A binder for this site has to satisfy two kinds of chemistry at once. Nonpolar side chains on a helix and the neighbouring strands invite close hydrophobic contact, but they lie among charged residues and beside a loop whose backbone offers hydrogen bonds. Covering the nonpolar parts releases water, while burying a polar group without a partner costs energy.

The target is a putative (3R)-hydroxymyristoyl-acyl-carrier-protein dehydratase from Rhodobacterales, possibly just one domain of it. All structures and outcomes here are computed predictions, and real binding may differ.

Target sequence: MIGEDALERMPHKGAMRLIDRIISVEKDQIRCEGVAHGDADYPLRLNGILYAANLVELGAQAAAAHASIGDLKGNHTGLLIGLQNITLAISVITECSGRLQVSARQLHFDGNGALYDFSIGSEKMTYVEGRATLKMQGEAE

Starting nanobody: QVQLVESGGALVQPGGSLRLSCAASGFTLPIYLARWYRQAPGKEREWVAGMRTSDGETSYEDSVKGRFTISRDDARNTVYLQMNSLKPEDTAVYYCNVYSLRTYWGQGTQVTVSS

This is the structural model for those sequences.
């Protein structure tokens, strides 16, 4: 169960950050590198196991970062409201070195929402692909 | 711990100039966007200017274009707002806002433009 302080920081105020840095940003695409996932305390591990399906959160965070960086004029945050077309190349991530590579490509943006395809993997292979729908709303302080 | 501290707010006459500073400290990640907002008494906070650090692209609210300039000093990790040709309607508390994978706000600095 998430503690009271953690709840106040989720998902608009202090959501658990899984991305360590942004490698590149383009008009319709972002590439990111995740925090190291080899530690036993990596946030997405469940009972020591890193399930590939849990990596969709990185895709959502990359999409939200892209939407935020593109918003010079506003104080908006992208809220994940839907996931579609999830494809898993494997079910469990057993590799423990390096950092996950994350990309998101904006397919559509209409001012109130955005649609992104995302991909998460290593330098060697893609583990997860999917599509995220974001709602753009005012950022909570 | 992350901090944003604005300074440079003052009382000035119409037509005057001010330069606001926003000193960023405690950040372990790059700042990807820098922005200025303002809030006049009884009004909602409004966006004034923004800058993307990767390519230096800037954008301004229409009423300040040509008068205000946002800039950044990477070495001092400080964001500036140069305000020229100030008008009474520019009177507000000015807030620094940065994006570093999360949004951070400063506490604000008061600018008052009156004769």
């Amino acid at each position: 169960m998430i503690g009271e302080d953690a709840l106040e920081r989720m998902p608009h105020k202090g959501a658990m950050r899984l991305i360590d840095r942004i490698i590149s940003v383009e008009k319709d695409q972002i590439r990111c590198e995740g925090v190291a996932h080899g530690d036993a305390d990596y946030p997405l591990r469940l009972n020591g196991i890193l399930y590939a399906a849990n990596l969709v959160e990185l895709g959502a965070q990359a999409a939200a970062a892209h939407a935020s960086i593109g918003d010079l004029k506003g104080n908006h945050t992208g809220l994940l409201i839907g996931l579609q077309n999830i494809t898993l190349a494997i079910s469990v991530i057993t590799e423990c070195s390096g950092r996950l590579q994350v990309s998101a490509r904006q397919l559509h943006f209409d001012g109130n929402g955005a649609l992104y395809d995302f991909s998460i993997g290593s330098e060697k292979m893609t583990y997860v692909e999917g599509r995220a729908t974001l709602k753009m709303q005012g950022e909570a302080e | 711990q992350v901090q944003l501290v604005e300074s440079g707010g003052a009382l000035v006459q119409p037509g005057g100039s001010l330069r606001l500073s926003c000193a960023a400290s405690g950040f372990t990640l790059p700042i990807y966007l820098a922005r200025w907002y303002r809030q006049a008494p009884g009004k909602e906070r409004e966006w004034v200017a923004g800058m993307r650090t990767s390519d230096g692209e800037t954008s301004y609210e229409d009423s300040v274009k040509g008068r205000f300039t946002i800039s950044r000093d990477d070495a001092r990790n400080t964001v500036y707002l140069q305000m020229n040709s100030l008008k009474p309607e520019d009177t507000a508390v000015y807030y620094c806002n940065v994006y570093s994978l999360r949004t951070y706000w400063g506490q604000g600095t008061q600018v008052t433009v009156s004769s």

Residues are numbered sequentially along each chain, without an antibody numbering scheme. Substitutions are always in the binder, and each design is made from and compared with the parent, the best design so far.

At the start, the binder's Tyr32 and Leu33 (CDR1), Arg52 (CDR2) and Tyr99 (CDR3) surround Ile69 on the target helix. Its Leu101 lies against target Arg17, Ile19 and Ile22. Binder Arg35, with Tyr37 and Trp47 from the framework, hydrogen bonds to the backbone of the target loop running from Asp71 to Asn75.

Design 1 combines L33R in CDR1, S59G in CDR2 and Y99G in CDR3, and it roughly ties with the parent on predicted affinity. Arg33 keeps the leucine's contact with target Ile69 and adds hydrogen bonds to target Ser68. Gly99 gives up the tyrosine's contacts with both residues, and Gly59 only grazes target Leu72. The binder shifts, gaining contact with target Val25 but losing the hydrogen bond from Arg52 to the target's Ile69 backbone. Gains and losses plausibly cancel, and the parent stays.

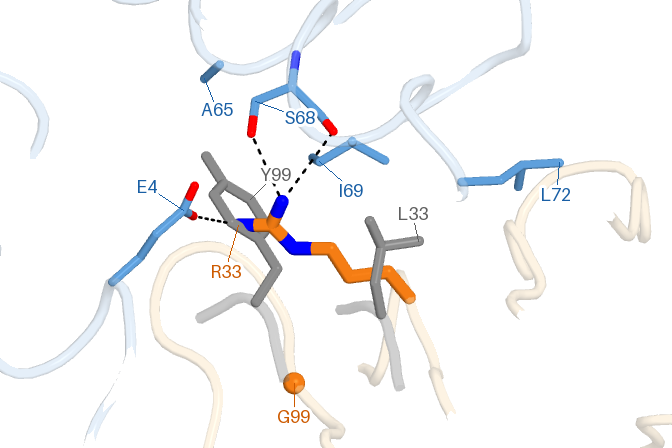
L33R and Y99G near target Ser68, Ile69 and Leu72, with old side chains in gray, new ones in orange and target residues in blue. These views use one predicted model apiece and draw its polar contacts as dashes; the discussion ignores those that don't recur across predictions.

Design 2 carries Y32M in CDR1 and S54F in CDR2, and it is predicted to engage the target far more tightly than the parent does. Ser54 had no stable contact, whereas Phe54 lies across target Val25, Glu26, Lys27 and Ile69. A phenyl ring suits such a surface, since even glutamate and lysine have nonpolar stems. Met32 keeps the tyrosine's contact with target Ile69 but lets go of Ile22. As the binder resettles, its Leu29, Pro30 and Tyr99 reach target Asp20, Ile22 and Ala65 respectively, while Arg35 loses its bond to target Asp71. The ring is the likeliest source of the gain, although the substitutions are not tested separately. This design becomes the parent.

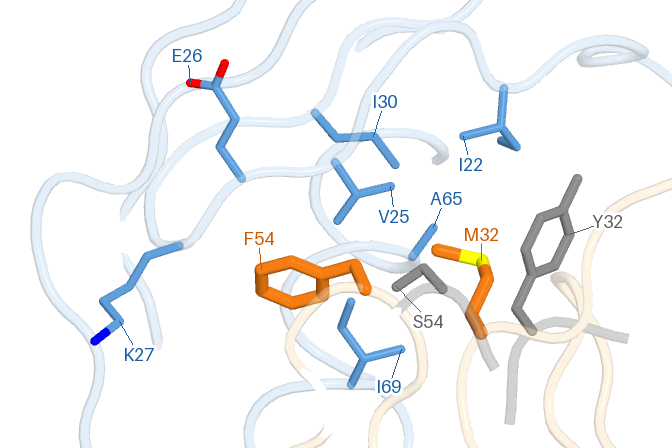
Y32M and S54F with target Ile22, Val25, Glu26, Lys27 and Ile69.

Design 3, bearing L29Y in CDR1, T53I in CDR2 and R102K in CDR3, is expected to underperform the parent. Leu29 touched target Asp20 and Arg21. Tyr29 spreads over Arg17, Ile19, Asp20 and Ile22 and hydrogen bonds to the Ile19 backbone. Binder position 53 makes no lasting contact with either side chain, and position 102 stays marginal. The contacts do not explain the loss, a reminder that a larger footprint need not mean a better design.

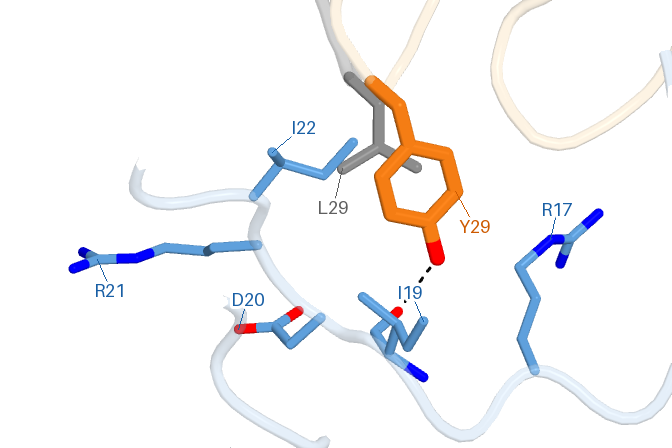
L29Y beside target Arg17, Ile19, Asp20, Arg21 and Ile22.

Design 4 pairs L29Y with M51L in CDR2 and is a weaker predicted hit than the parent. This time Tyr29 exchanges target Asp20 and Arg21 for Ile22, while Leu51, like the methionine, only brushes target Leu72. The binder moves, bringing Met32 against target Ile22 and Val25 and Leu101 against Asp20. However, Arg35 loses its hydrogen bond to the target's Gly74 backbone, and Tyr99 leaves target Ala65. Those losses may outweigh the gains, and the parent is kept.

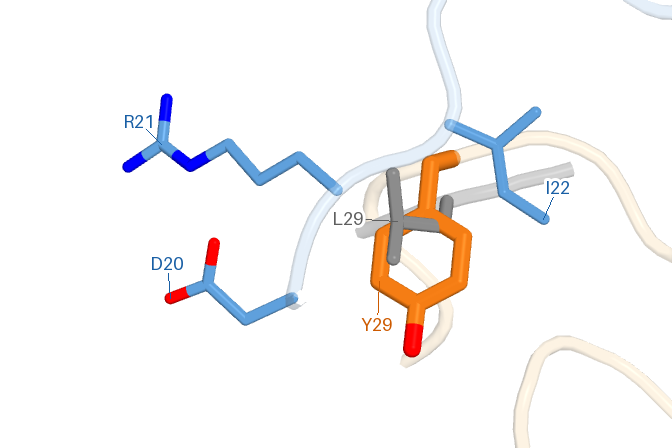
L29Y near target Asp20, Arg21 and Ile22, with the parent overlaid on the new pose.

Design 5 introduces L33F in CDR1 with E57L and S59Y in CDR2, which seem to diminish predicted affinity sharply. In the parent, Leu33 rests against target Ile69, and Glu57 and Ser59 against target Leu72. No reliable binding arrangement emerges for the variant, so its contacts cannot be read. Two added aromatic rings may crowd this part of the interface, but that is only an inference.

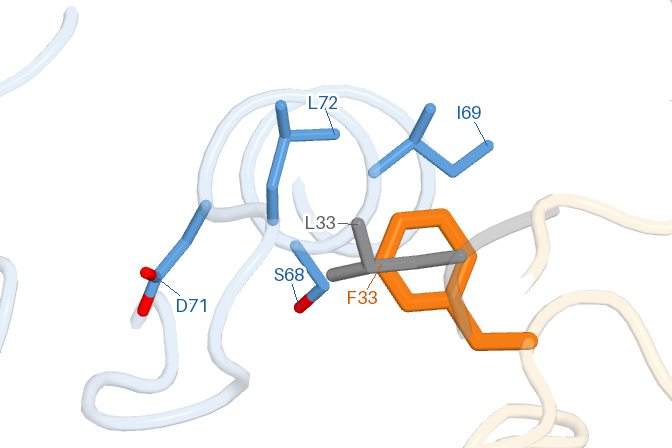
L33F with target Ser68, Ile69, Asp71 and Leu72.

Design 6, with M32S and F54S, loses to the parent on predicted affinity by a wide margin. The methionine and phenylalanine both covered target Ile69, and the ring also spanned target Val25 to Lys27. Serine is too short and polar to offer a similar surface, which probably explains why the binder can no longer be placed with confidence.

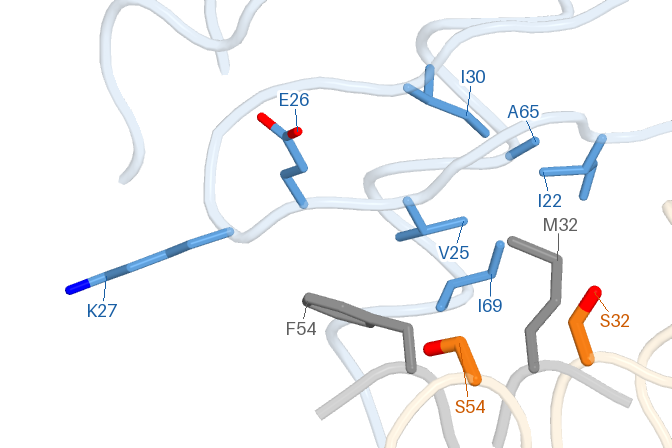
F54S and M32S near target Ile22, Val25, Glu26, Lys27 and Ile69.

Design 7 carries R35Q and R52S and is predicted to hold the target far less tightly than the parent does. In the parent, Arg35 hydrogen bonds to target Asn75 and the Gly74 backbone, while Arg52 lies along target Ile69 and bonds to its backbone. Arginine combines long reach with several hydrogen bond donors, a good match for backbone carbonyls. Shorter, neutral replacements may fall short, though the variant's position is too uncertain to show this.

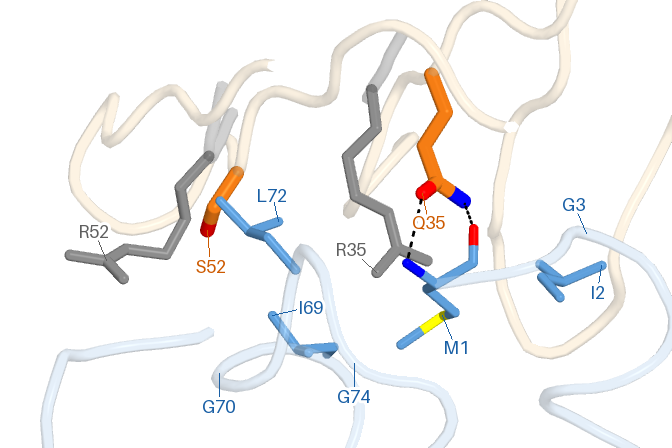
R35Q and R52S with target Ile69, Gly70, Leu72 and Gly74.

Design 8, bearing M51L and T53I in CDR2 and S100Y in CDR3, is expected to outperform the parent. Ser100 had no persistent contact, but Tyr100 lies against target Ile22 and hydrogen bonds to its backbone. This suits the edge of a strand, where nonpolar side chains and backbone polar groups sit together. Leu51 still only skims target Leu72, and Ile53 makes no steady contact. The binder shifts so that Met32 reaches target Ile22 and Arg35 regains the Asp71 backbone, while Leu29 and Pro30 lose their contacts. Tyr100 is the most plausible contributor, though it is not isolated. All three substitutions pass into the new parent.

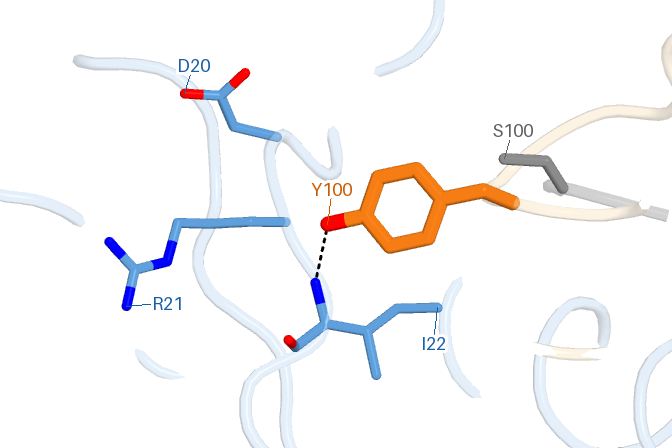
S100Y beside target Asp20, Arg21 and Ile22.

Design 9, with R35H and F54I, is a far weaker predicted hit than this parent. Arg35 bonded to the backbone of target Asp71 and Leu72 and touched Lys73 and Gly74, whereas His35 merely touches Gly74. Of the ring's contacts, Ile54 keeps only target Val25. The binder slides, its Leu33 leaves target Ile69, and Tyr37 and Trp47 trade their loop hydrogen bonds for contacts further along. Both replacements appear to lack the necessary reach, even though isoleucine is strongly hydrophobic.

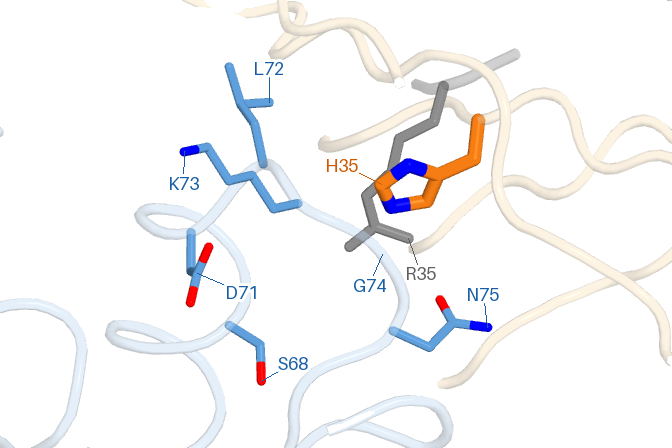
R35H at the target loop from Asp71 to Asn75.

Design 10 makes L33I, R52I and L101Y, which seem to reduce predicted affinity greatly. In the parent, Leu33 touches target Ile69 and Leu72, Arg52 touches Ile69, and Leu101 fits against Ile19, Asp20 and Ile22. The variant has no dependable modelled position. Branching near the backbone at 33 and 52, or extra bulk at 101, could spoil the fit, but these causes cannot be separated.

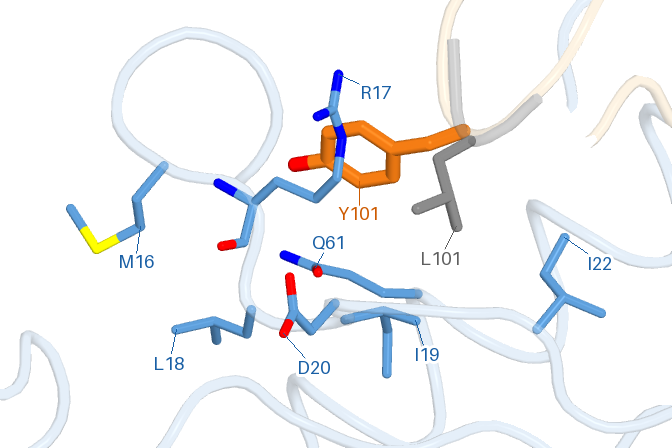
L101Y near target Arg17, Ile19, Asp20 and Ile22, with the variant overlaid on the parent's pose.

Design 11 combines L29Y and R102K and about ties with the parent on predicted affinity. Leu29 is no longer in steady contact, and Tyr29 adds only a contact with target Arg21. Neither arginine nor lysine at binder position 102 engages the target. Both positions look peripheral in this arrangement, which may be why Tyr29 is tolerated here after appearing in weaker designs on the earlier parent. The parent is unchanged.

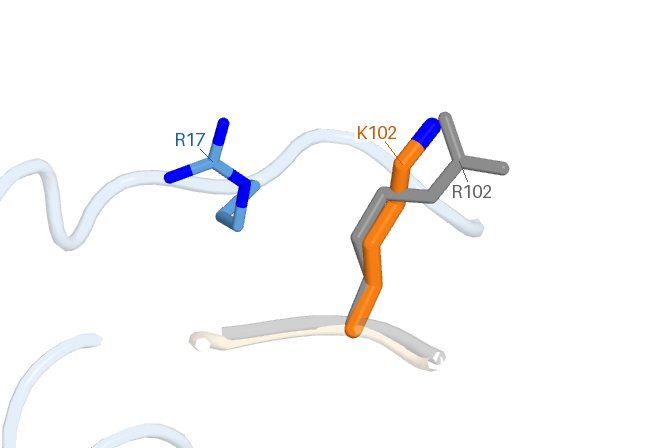
R102K with target Arg17.

Design 12 carries R52L, F54Q and L101A and is predicted to engage the target much less tightly than the parent does. Together the original side chains covered target Ile69, the stretch from Val25 to Lys27 and the patch around Ile19 and Ile22. Leucine shortens the first, glutamine makes the second polar, and alanine truncates the third. No trustworthy complex results, probably because several parts of the interface are weakened at once.

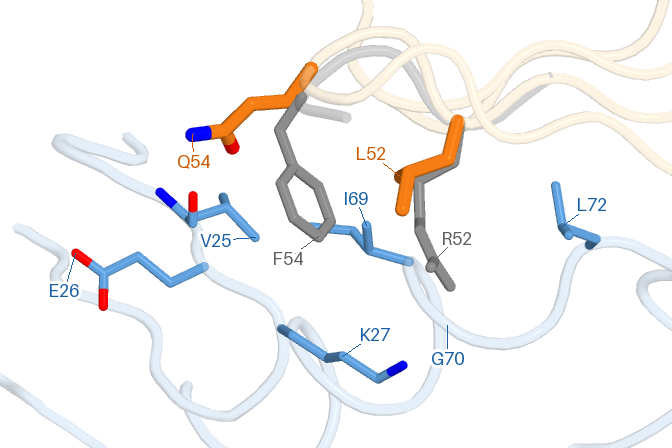
F54Q and R52L near target Val25, Glu26, Lys27, Ile69 and Leu72, with the variant overlaid on the parent's pose.

Design 13, bearing F54S, E57L and L101F, is expected to underperform the parent. Ser54 retains only target Val25. Leu57 settles against target Leu72, which the glutamate scarcely reached, and Phe101 keeps target Ile19 and Ile22 while swapping Asp20 for Ala65. In the shifted complex, Arg52 gains a bond to the target's Ile69 backbone, but Arg35 and Tyr100 lose theirs to target Asp71 and Ile22. The new contacts may soften the loss of the ring at 54 without making up for it.

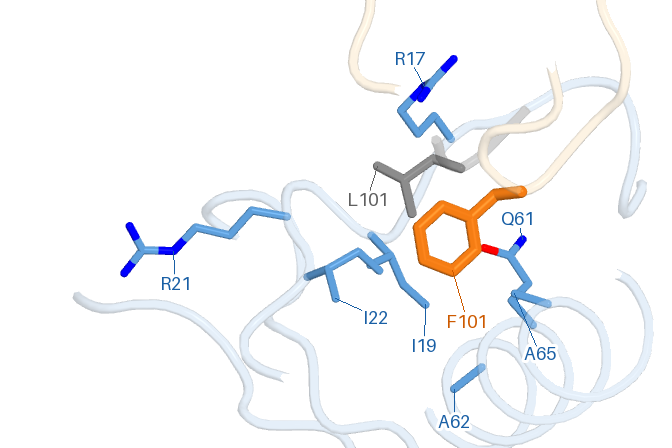
L101F among target Arg17, Ile19, Ile22 and Ala65.

Design 14, with L33F and Y99S, is a much weaker predicted hit than the parent. Leu33 bridged target Ile69 and Leu72, and Tyr99 covered Ser68 and Ile69. The variant's placement is again unreliable. Removing Tyr99 was tolerated in design 1, with Arg33 and a different parent, so its value may depend on its neighbours. Phe33, which cannot supply arginine's hydrogen bonds to target Ser68, has now appeared twice in designs with large predicted losses.

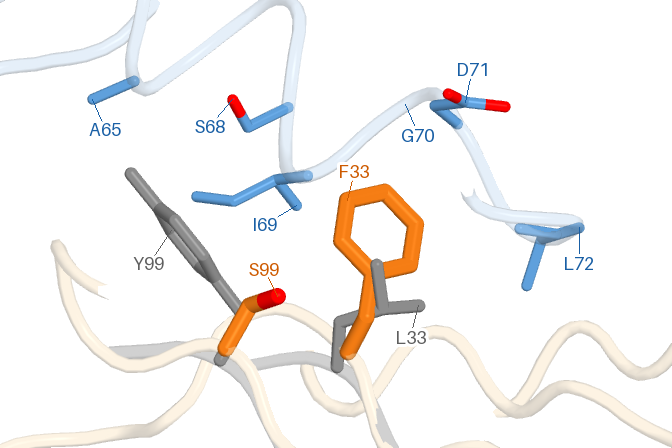
L33F and Y99S near target Ser68, Ile69 and Leu72, with the variant overlaid on the parent's pose.

Design 15 makes M32V, R52I and E57Y, which seem to diminish predicted affinity severely. Val32 keeps target Ile69 but loses Ile22, and Ile52 leaves target Ile69 for Leu72. Tyr57 also meets Leu72, where the glutamate hardly touched, while binder Ser59 loses its contact there. Extra coverage of Leu72 apparently cannot replace what the longer methionine and arginine supplied around Ile22 and Ile69.

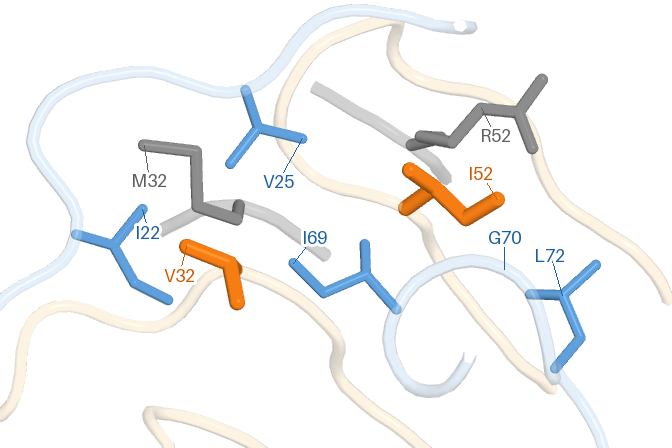
R52I and M32V with target Ile22, Val25, Ile69 and Leu72.

The best overall is design 8, which carries Y32M, M51L, T53I, S54F and S100Y. It is predicted to bind far better than the starting nanobody, and its interface is modelled with confidence.

Final sequence: QVQLVESGGALVQPGGSLRLSCAASGFTLPIMLARWYRQAPGKEREWVAGLRIFDGETSYEDSVKGRFTISRDDARNTVYLQMNSLKPEDTAVYYCNVYYLRTYWGQGTQVTVSS

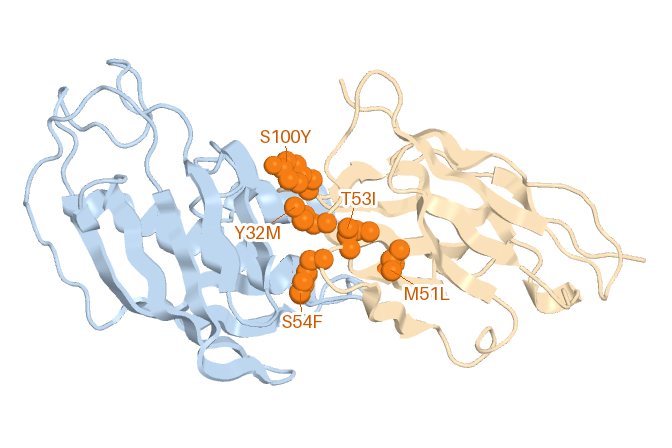
The whole final complex, with the target in pale blue, the binder in pale orange and side chains that differ from the start as orange spheres.

The predictions favor a binder that surrounds target Ile69 with well-fitted side chains: flexible Met32, Leu33, long Arg52 and aromatic Tyr99. They favor a broad ring at binder position 54 to span target Val25 to Lys27, since every design that removes Phe54 fares worse. Around target Ile19 and Ile22, they favor Leu101 alongside Tyr100, which offers both nonpolar contact and a hydrogen bond to the backbone. The target loop from Asp71 to Gly74 is best served by hydrogen bond donors, namely Arg35 supported by framework Tyr37 and Trp47.

The predictions argue against shortening Arg35 or Arg52, placing small side chains at 32 or 54, putting phenylalanine at 33, resizing Leu101, or adding hydrophobic bulk at 57 and 59. Binder positions 29, 51, 53 and 102 offer little direct contact in the final complex. Because substitutions are always tested in groups, these preferences are inferences from combinations, and they point to reach and shape mattering more than hydrophobicity alone.